# Nanobody variants against a PIN domain-containing protein

Target, a PIN domain-containing protein: MSSKVVLDASALLCLLNDEPGADRVVDVLTRSVIGTANLAEVVSKLRERGLSLDEVREALGGLHLDVRPLSPAQALIIGDLRPSTKALGLSLGDRACLALAIDLQAQMFTTDGPLASADVGITITNVRPLA

Starting nanobody (VHH), numbered sequentially: EVQLVESGGGLVQAGGSLRLSCAASGFSISSSSMGWYRQAPGKQRVVVASILVPSEISYSNSVKGRFTISRDNAKNTVYLQMNSLKPEDTAVYYCAKISLLKYKLGEDPALYWGQGTQVTVSS

Backbone model:
């Protein structure tokens, strides 16, 4: 059982935007992991907001993120997750995050309620406080 | 609710020292970016020191080497140790909870302010 915590894009953005729940993400930063597909989603969101790529690098650099590439084994897990997660409306990026967590036998942090309810053999925590 | 309460200000002779405290409630400082700002009479409020999550500390050039920002997580309190004080350091000092992203973008990062504590340095 891994002590690592896999972050999806929403969890990392929660920290970057100082949203409710950001403190929970900060608490795990030193043992957190993010996959390259989910990092791409974060970069996309910051670029859409108007940051240059250099500004994106500066914003992320101080966090010292442990970034893992999407592997061929993970690609199979991503595809295999489609039937059981289709009803939840999980994106390719959501399934990539799940696949990394499954591969590492690690828990996962998100702000997405439906994703947090997925029954896929790992613990998924919604870091956003209940309303 | 978020509250920040500064204390420790006062009158001090040039060359002296003061330690400012900022007691926070409604959030955890251990997981937050925090800053100390000051506003001299007739001037803009400017940053003097910051701690950005997870642990990045920075200082303005005018206080570097003389001021030290720190925090005590058990007391949920941020400190500013001010040594070798100069008359130019005279100002109202404010504690702020700040946005990491806005800080990195060069925008006004303060999300919440305290009410301030006066520091007066006499020659």
């Amino acid at each position: 059982m891994s002590s690592k915590v896999v972050l999806d894009a929403s969890a990392l953005l929660c920290l970057l935007n100082d949203e409710p729940g950001a403190d929970r993400v900060v608490d795990v930063l030193t043992r957190s992991v993010i996959g390259t597909a989910n990092l791409a989603e974060v970069v996309s969101k910051l670029r859409e907001r108007g940051l240059s790529l250099d500004e994106v690098r500066e914003a992320l650099g101080g966090l010292h993120l442990d970034v893992r590439p999407l592997s061929p084994a993970q690609a199979l897990i991503i595809g295999d997750l489609r039937p059981s997660t289709k009803a939840l409306g999980l994106s390719l990026g959501d399934r990539a995050c799940l696949a990394l967590a499954i591969d590492l036998q690690a828990q996962m942090f998100t702000t997405d309620g439906p994703l947090a309810s997925a029954d896929v053999g790992i613990t998924i925590t919604n870091v956003r406080p209940l309303a | 609710e978020v509250q920040l309460v500064e204390s420790g200000g006062g009158l001090v002779q040039a060359g002296g020292s003061l330690r400012l405290s900022c007691a926070a409630s409604g959030f955890s400082i251990s997981s937050s970016s925090m800053g100390w700002y000051r506003q001299a009479p007739g001037k803009q409020r400017v940053v003097v020191a910051s701690i950005l999550v997870p642990s990045e500390i920075s200082y303005s050039n005018s206080v570097k080497g003389r001021f030290t920002i720190s925090r005590d997580n058990a007391k949920n309190t941020v400190y500013l140790q001010m040594n070798s004080l100069k008359p130019e350091d005279t100002a109202v000092y404010y504690c702020a909870k700040i946005s990491l992203l806005k800080y990195k973008l060069g925008e006004d990062p303060a999300l919440y302010w305290g009410q301030g504590t006066q520091v007066t340095v006499s020659s």

All structures and effects on binding are computed predictions, not measurements.

## E56R

Binder Glu56, in CDR2, has no stable contact with the target. With arginine here, computed binding goes down sharply, and the starting design remains the parent sequence. The variant cannot be placed reliably on the target, so no contact explains the loss.

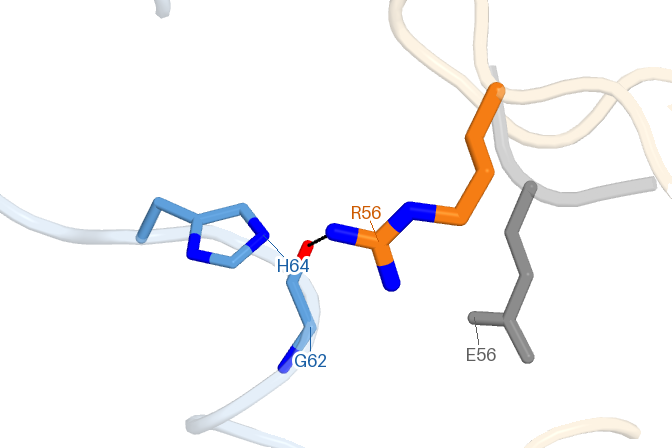
E56R near target Gly62 and His64, with the old side chain gray, the new one orange and target residues blue. In every panel, a dashed line is a polar contact in that particular model; only those that persist from model to model count as bonds in the text.

## S99V

In CDR3, Ser99 hydrogen-bonds to target Asp18. The valine variant is predicted to bind more tightly and becomes the parent sequence. Val99 rests against target Asn17 and Asp18. Binder Lys97 and Glu107 gain salt bridges to target Asp18 and Arg49, respectively, and binder Leu101 gains a backbone-to-backbone hydrogen bond with target Leu16. The β-branched valine may steady the loop in a favorable shape.

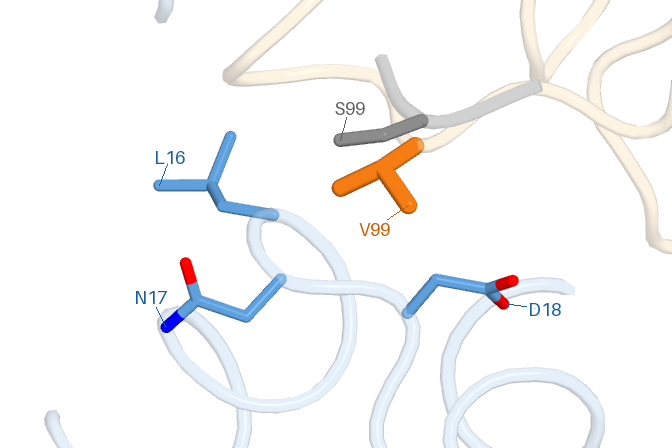
S99V with target Leu16, Asn17 and Asp18.

## K104F

Lys104 of CDR3 lies against target Glu58 and Ala59, forming a salt bridge with the former. Phenylalanine is superior by the score and is retained. The ring covers the same helical residues, suggesting that nonpolar contact outweighs the charge pair here. Elsewhere, binder Glu56 gains a hydrogen bond to target His64, and binder Leu105 reaches target Gly50. Binder Leu101 shifts its packing from target Leu16 and Leu46 to Leu51, while binder Glu107 loses its salt bridge.

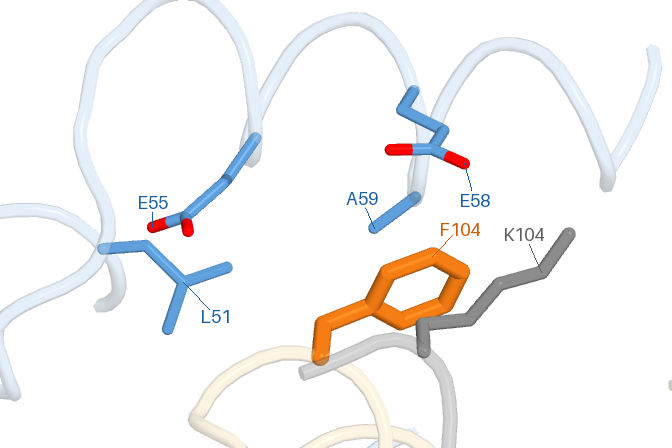
K104F with target Leu51, Glu55, Glu58 and Ala59.

## L105F

The next CDR3 residue, Leu105, sits on target loop residues Gly50 and Leu51. The phenylalanine variant scores far below the parent sequence and is dropped. Phe105 keeps the same partners, but binder Leu101 trades target Leu51 for Leu46. The ring may crowd this patch, though the contacts hardly explain so large a loss.

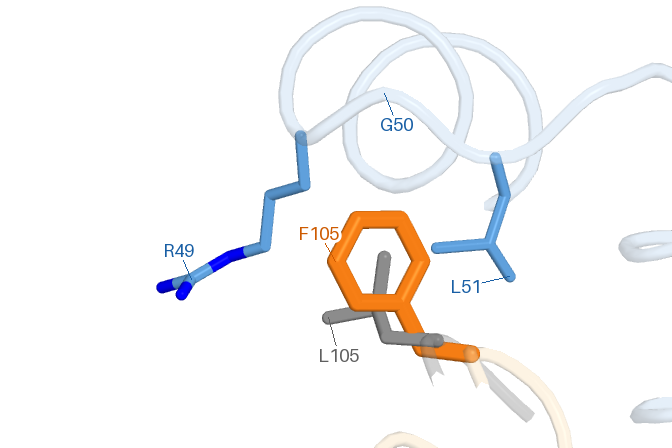
L105F with target Arg49, Gly50 and Leu51.

## V53I

Val53 in CDR2 contacts Val26 on a target helix. Isoleucine leaves computed binding essentially unchanged, and valine stays. Ile53 also reaches target Leu15, so there appears to be room for an extra carbon but little reward for it.

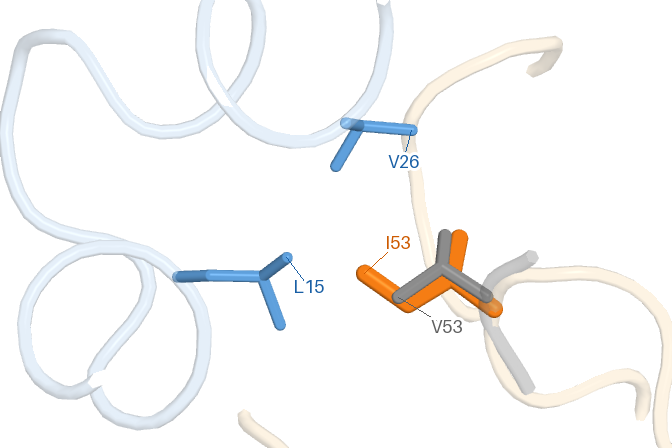
V53I with target Leu15 and Val26.

## E56N and F104L

Binder Glu56 hydrogen-bonds to target His64, while binder Phe104 covers target Glu58 and Ala59. The double variant is a poorer predicted binder and is set aside. Asn56 bonds instead to the backbone of target Gly62, and Leu104 retains only Ala59. Reduced coverage of the helix is a plausible cause, but the two changes cannot be separated.

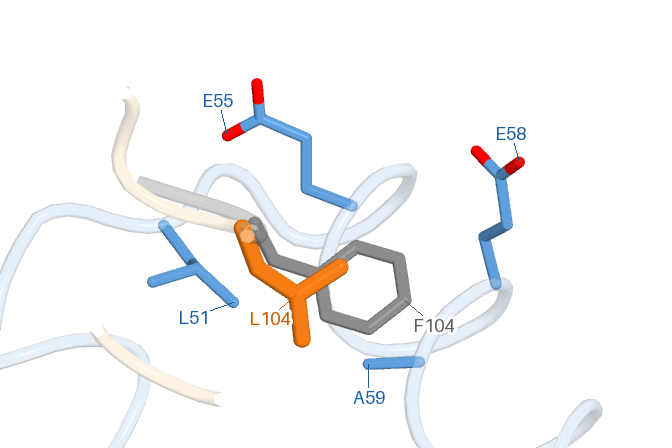
F104L with target Leu51, Glu55, Glu58 and Ala59.

## S55D and E56R

Within CDR2, Ser55 lacks a lasting target contact, and Glu56 bonds to target His64. Computed binding goes up with the paired changes, and both enter the parent sequence. Asp55 grazes target Gly62 and His64, Arg56 hydrogen-bonds to the backbone of target Glu58 and Ala59, and binder Leu101 regains target Leu46.

E56R alone is strongly unfavorable in the starting design, so its effect appears to depend on context. Asp55 may balance or orient the arginine, but Val99 and Phe104 are now also present and could contribute.

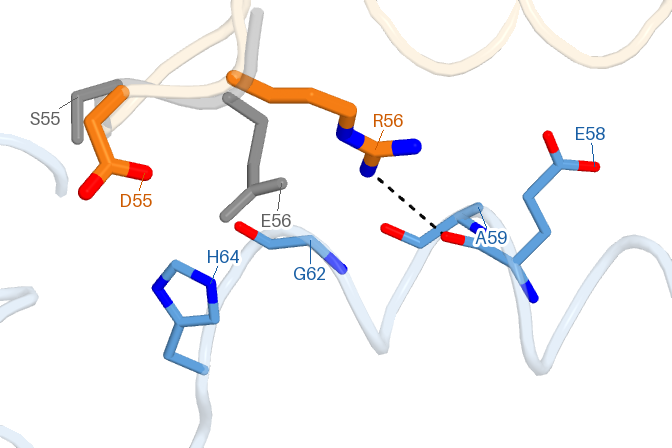
S55D and E56R with target Glu58, Ala59, Gly62 and His64.

## L100V and L111K

In CDR3, Leu100 leans on target Leu16, and Leu111 only brushes target Asp18. This variant is predicted to bind much more weakly, and neither change is kept. Val100 still meets Leu16 and adds a backbone hydrogen bond to it, while Lys111 forms a salt bridge with Asp18 and bonds to its backbone. These gains leave the loss unexplained. A smaller nonpolar surface at 100 or the cost of desolvating lysine might outweigh them.

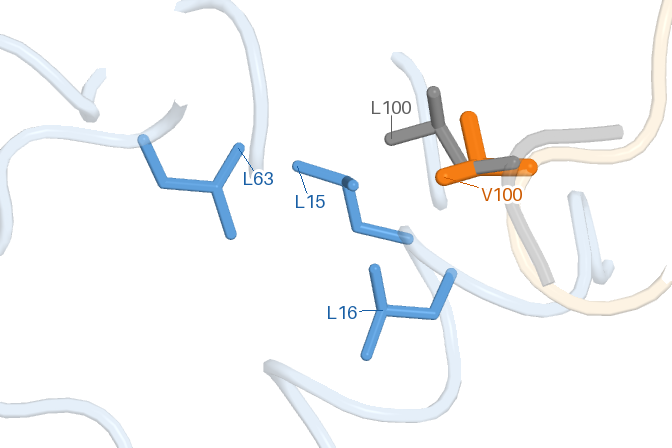
L100V with target Leu15, Leu16 and Leu63.

## K97L

Lys97, at the base of CDR3, forms a salt bridge with target Asp18. Leucine is inferior by the score, so lysine remains. Leu97 makes only marginal contact with the aspartate, and the missing charge pair probably accounts for the decline.

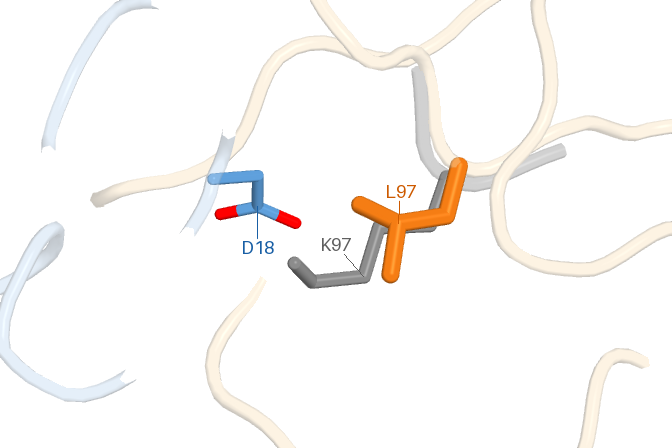
K97L with target Asp18.

## L101F and E107L

Leu101 of CDR3 nestles against target Leu46, Arg49 and Leu51 and shares a backbone hydrogen bond with target Leu16. Binder Glu107 just reaches Arg49. Changing both gives a far poorer predicted binder, which is discarded. Phe101 keeps the hydrogen bond and spreads onto target Leu13, Leu16 and Asn17 but loses Leu51, while Leu107 finds no consistent partner. The ring may fit poorly despite its wider reach, or the lost negative charge near Arg49 may matter.

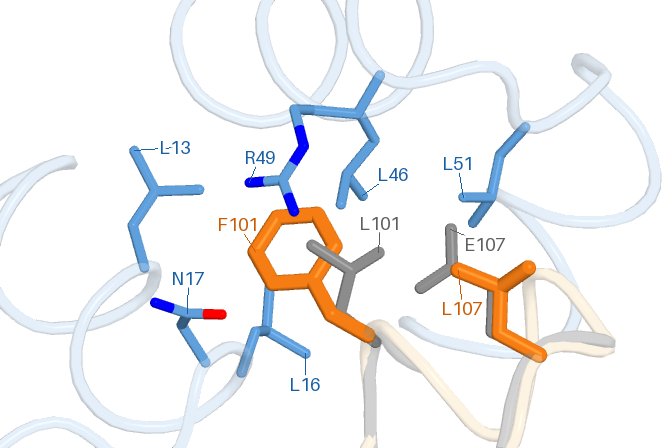
L101F and E107L with target Leu13, Leu16, Asn17, Leu46, Arg49 and Leu51.

## V53Y

Binder Val53 still rests on target Val26. With tyrosine, computed binding goes down steeply, and the parent sequence stands. No reliable bound arrangement emerges. Since isoleucine is tolerated, the site may simply be unable to accept a much larger ring with a polar tip.

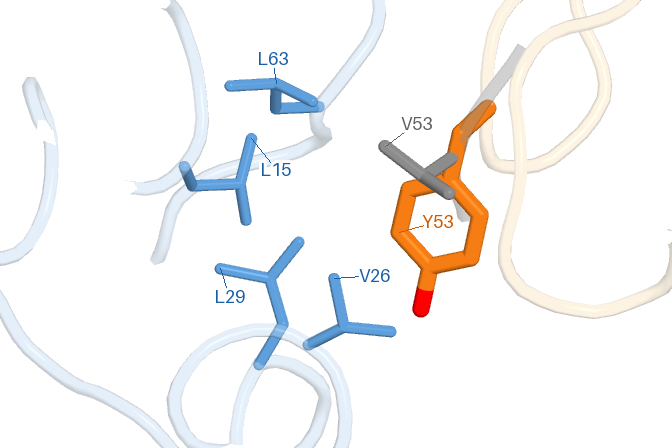
V53Y with target Leu15, Val26, Leu29 and Leu63.

## P54G and R56N

In CDR2, Pro54 fits against target Leu29 and Leu63, and Arg56 bonds to the backbone of target Glu58 and Ala59. The variant scores far below the parent sequence and is not carried forward. Gly54 merely skims target Gly62, while Asn56 lies against that residue and bonds to its backbone. Lost leucine contacts, a more flexible loop and the shorter reach of asparagine could each contribute.

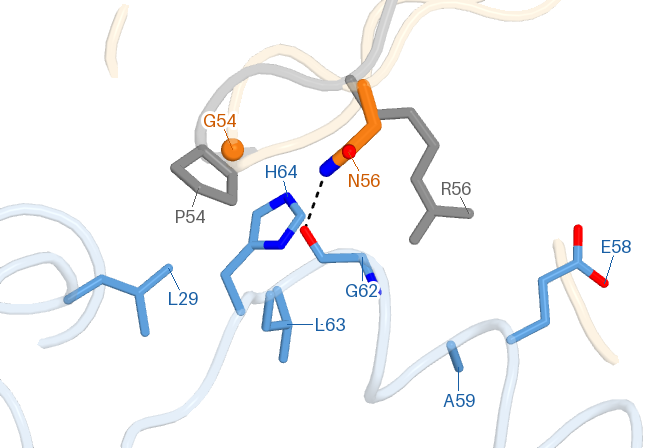
P54G and R56N with target Leu29, Glu58, Ala59, Gly62, Leu63 and His64.

## R56Y

Binder Arg56 donates hydrogen bonds to the target backbone at Glu58 and Ala59. The tyrosine variant is predicted to bind far more weakly, so arginine is kept. Tyr56 has only a glancing contact with target Gly62, and binder Leu101 loses target Leu46. In this background, a long, positively charged donor seems to suit the acidic helix better than a rigid ring.

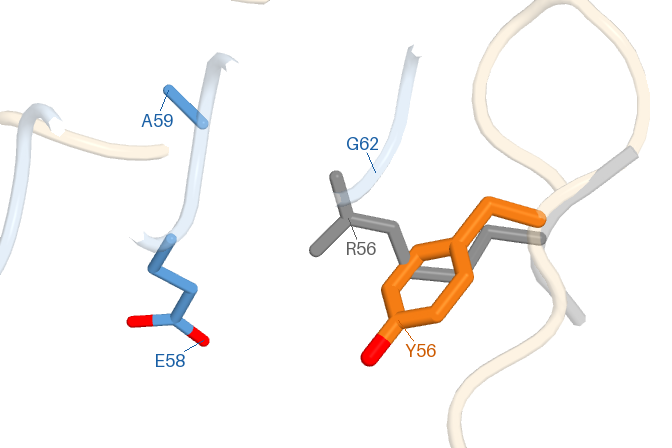
R56Y with target Glu58, Ala59 and Gly62.

## S31T and L111A

Ser31 in CDR1 contacts target Asp23 and Val26 and hydrogen-bonds to target Asp27, while Leu111 in CDR3 lightly touches target Asp18. The variant is a better predicted binder and becomes the parent sequence. Thr31 keeps Asp23 and Val26 but loses the hydrogen bond, and Ala111 remains peripheral. The contacts do not explain the gain. Threonine's methyl group might improve the fit, but neither change can be credited alone.

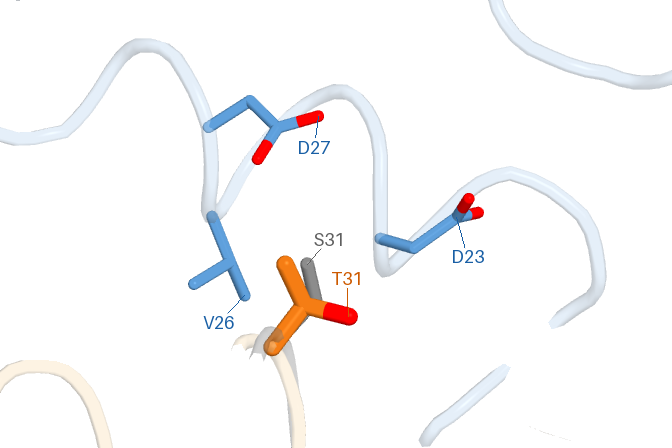
S31T with target Asp23, Val26 and Asp27.

## P54E

Binder Pro54 lies against target Leu29 and Leu63. Glutamate is greatly inferior by the score and is not adopted. Glu54 keeps Leu29 but loses Leu63, while binder Arg56 adds contact with target Gly62. As with the glycine-containing variant, the likely cost is losing a rigid, nonpolar ring, here perhaps compounded by a charge beside leucines.

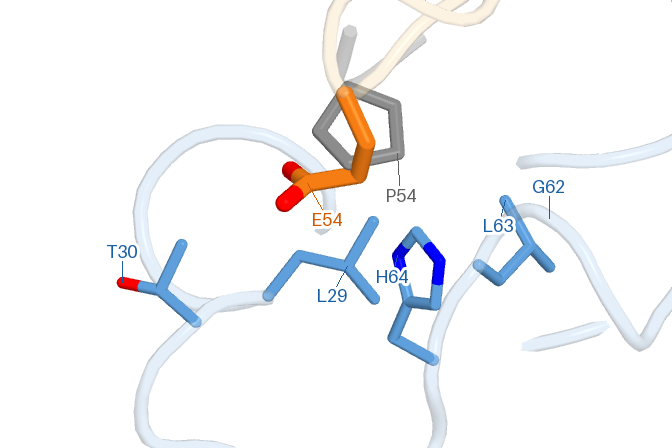
P54E with target Leu29, Thr30, Gly62, Leu63 and His64.

## S31T, S55D, E56R, S99V, K104F and L111A combined

The best design in the series carries these six changes. It is predicted to bind far more tightly than the starting nanobody, and its interface is modelled with confidence.

Final sequence: EVQLVESGGGLVQAGGSLRLSCAASGFSISTSSMGWYRQAPGKQRVVVASILVPDRISYSNSVKGRFTISRDNAKNTVYLQMNSLKPEDTAVYYCAKIVLLKYFLGEDPAAYWGQGTQVTVSS

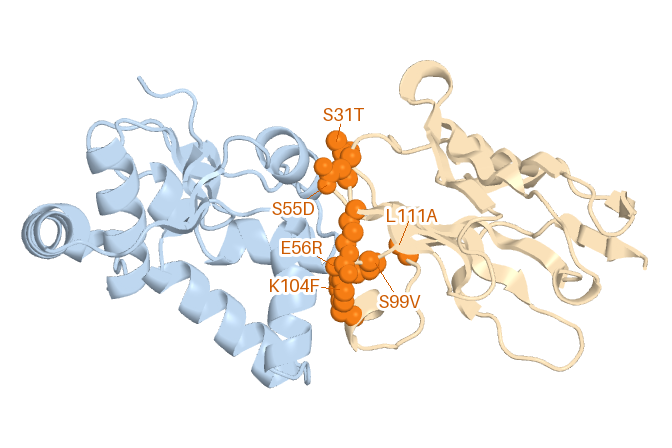
The final complex, with the target pale blue, the binder pale orange and side chains that differ from the start as orange spheres.

The predictions favor a largely nonpolar CDR3 surface. Binder Val99 and Leu100 lie along target Leu16 to Asp18, binder Leu101 and Leu105 cover the patch around target Leu51, and binder Phe104 presents an aromatic face to target Glu58 and Ala59. In CDR2, they favor valine or isoleucine at 53 against target Val26, and proline at 54 against target Leu29 and Leu63.

The preferred polar anchors are binder Lys97, paired with target Asp18, and binder Arg56, bonded to the backbone of target Glu58. Arginine is favored only in a background that includes binder Asp55, which hydrogen-bonds to target His64 in the final model. Binder Thr31 and Ala111 are supported only as a pair.

The predictions disfavor aromatic rings at binder positions 53, 56 and 105, and possibly 101, as well as replacing Pro54 or removing the charge at 97. Added bulk or extra contacts alone do not ensure tighter predicted binding.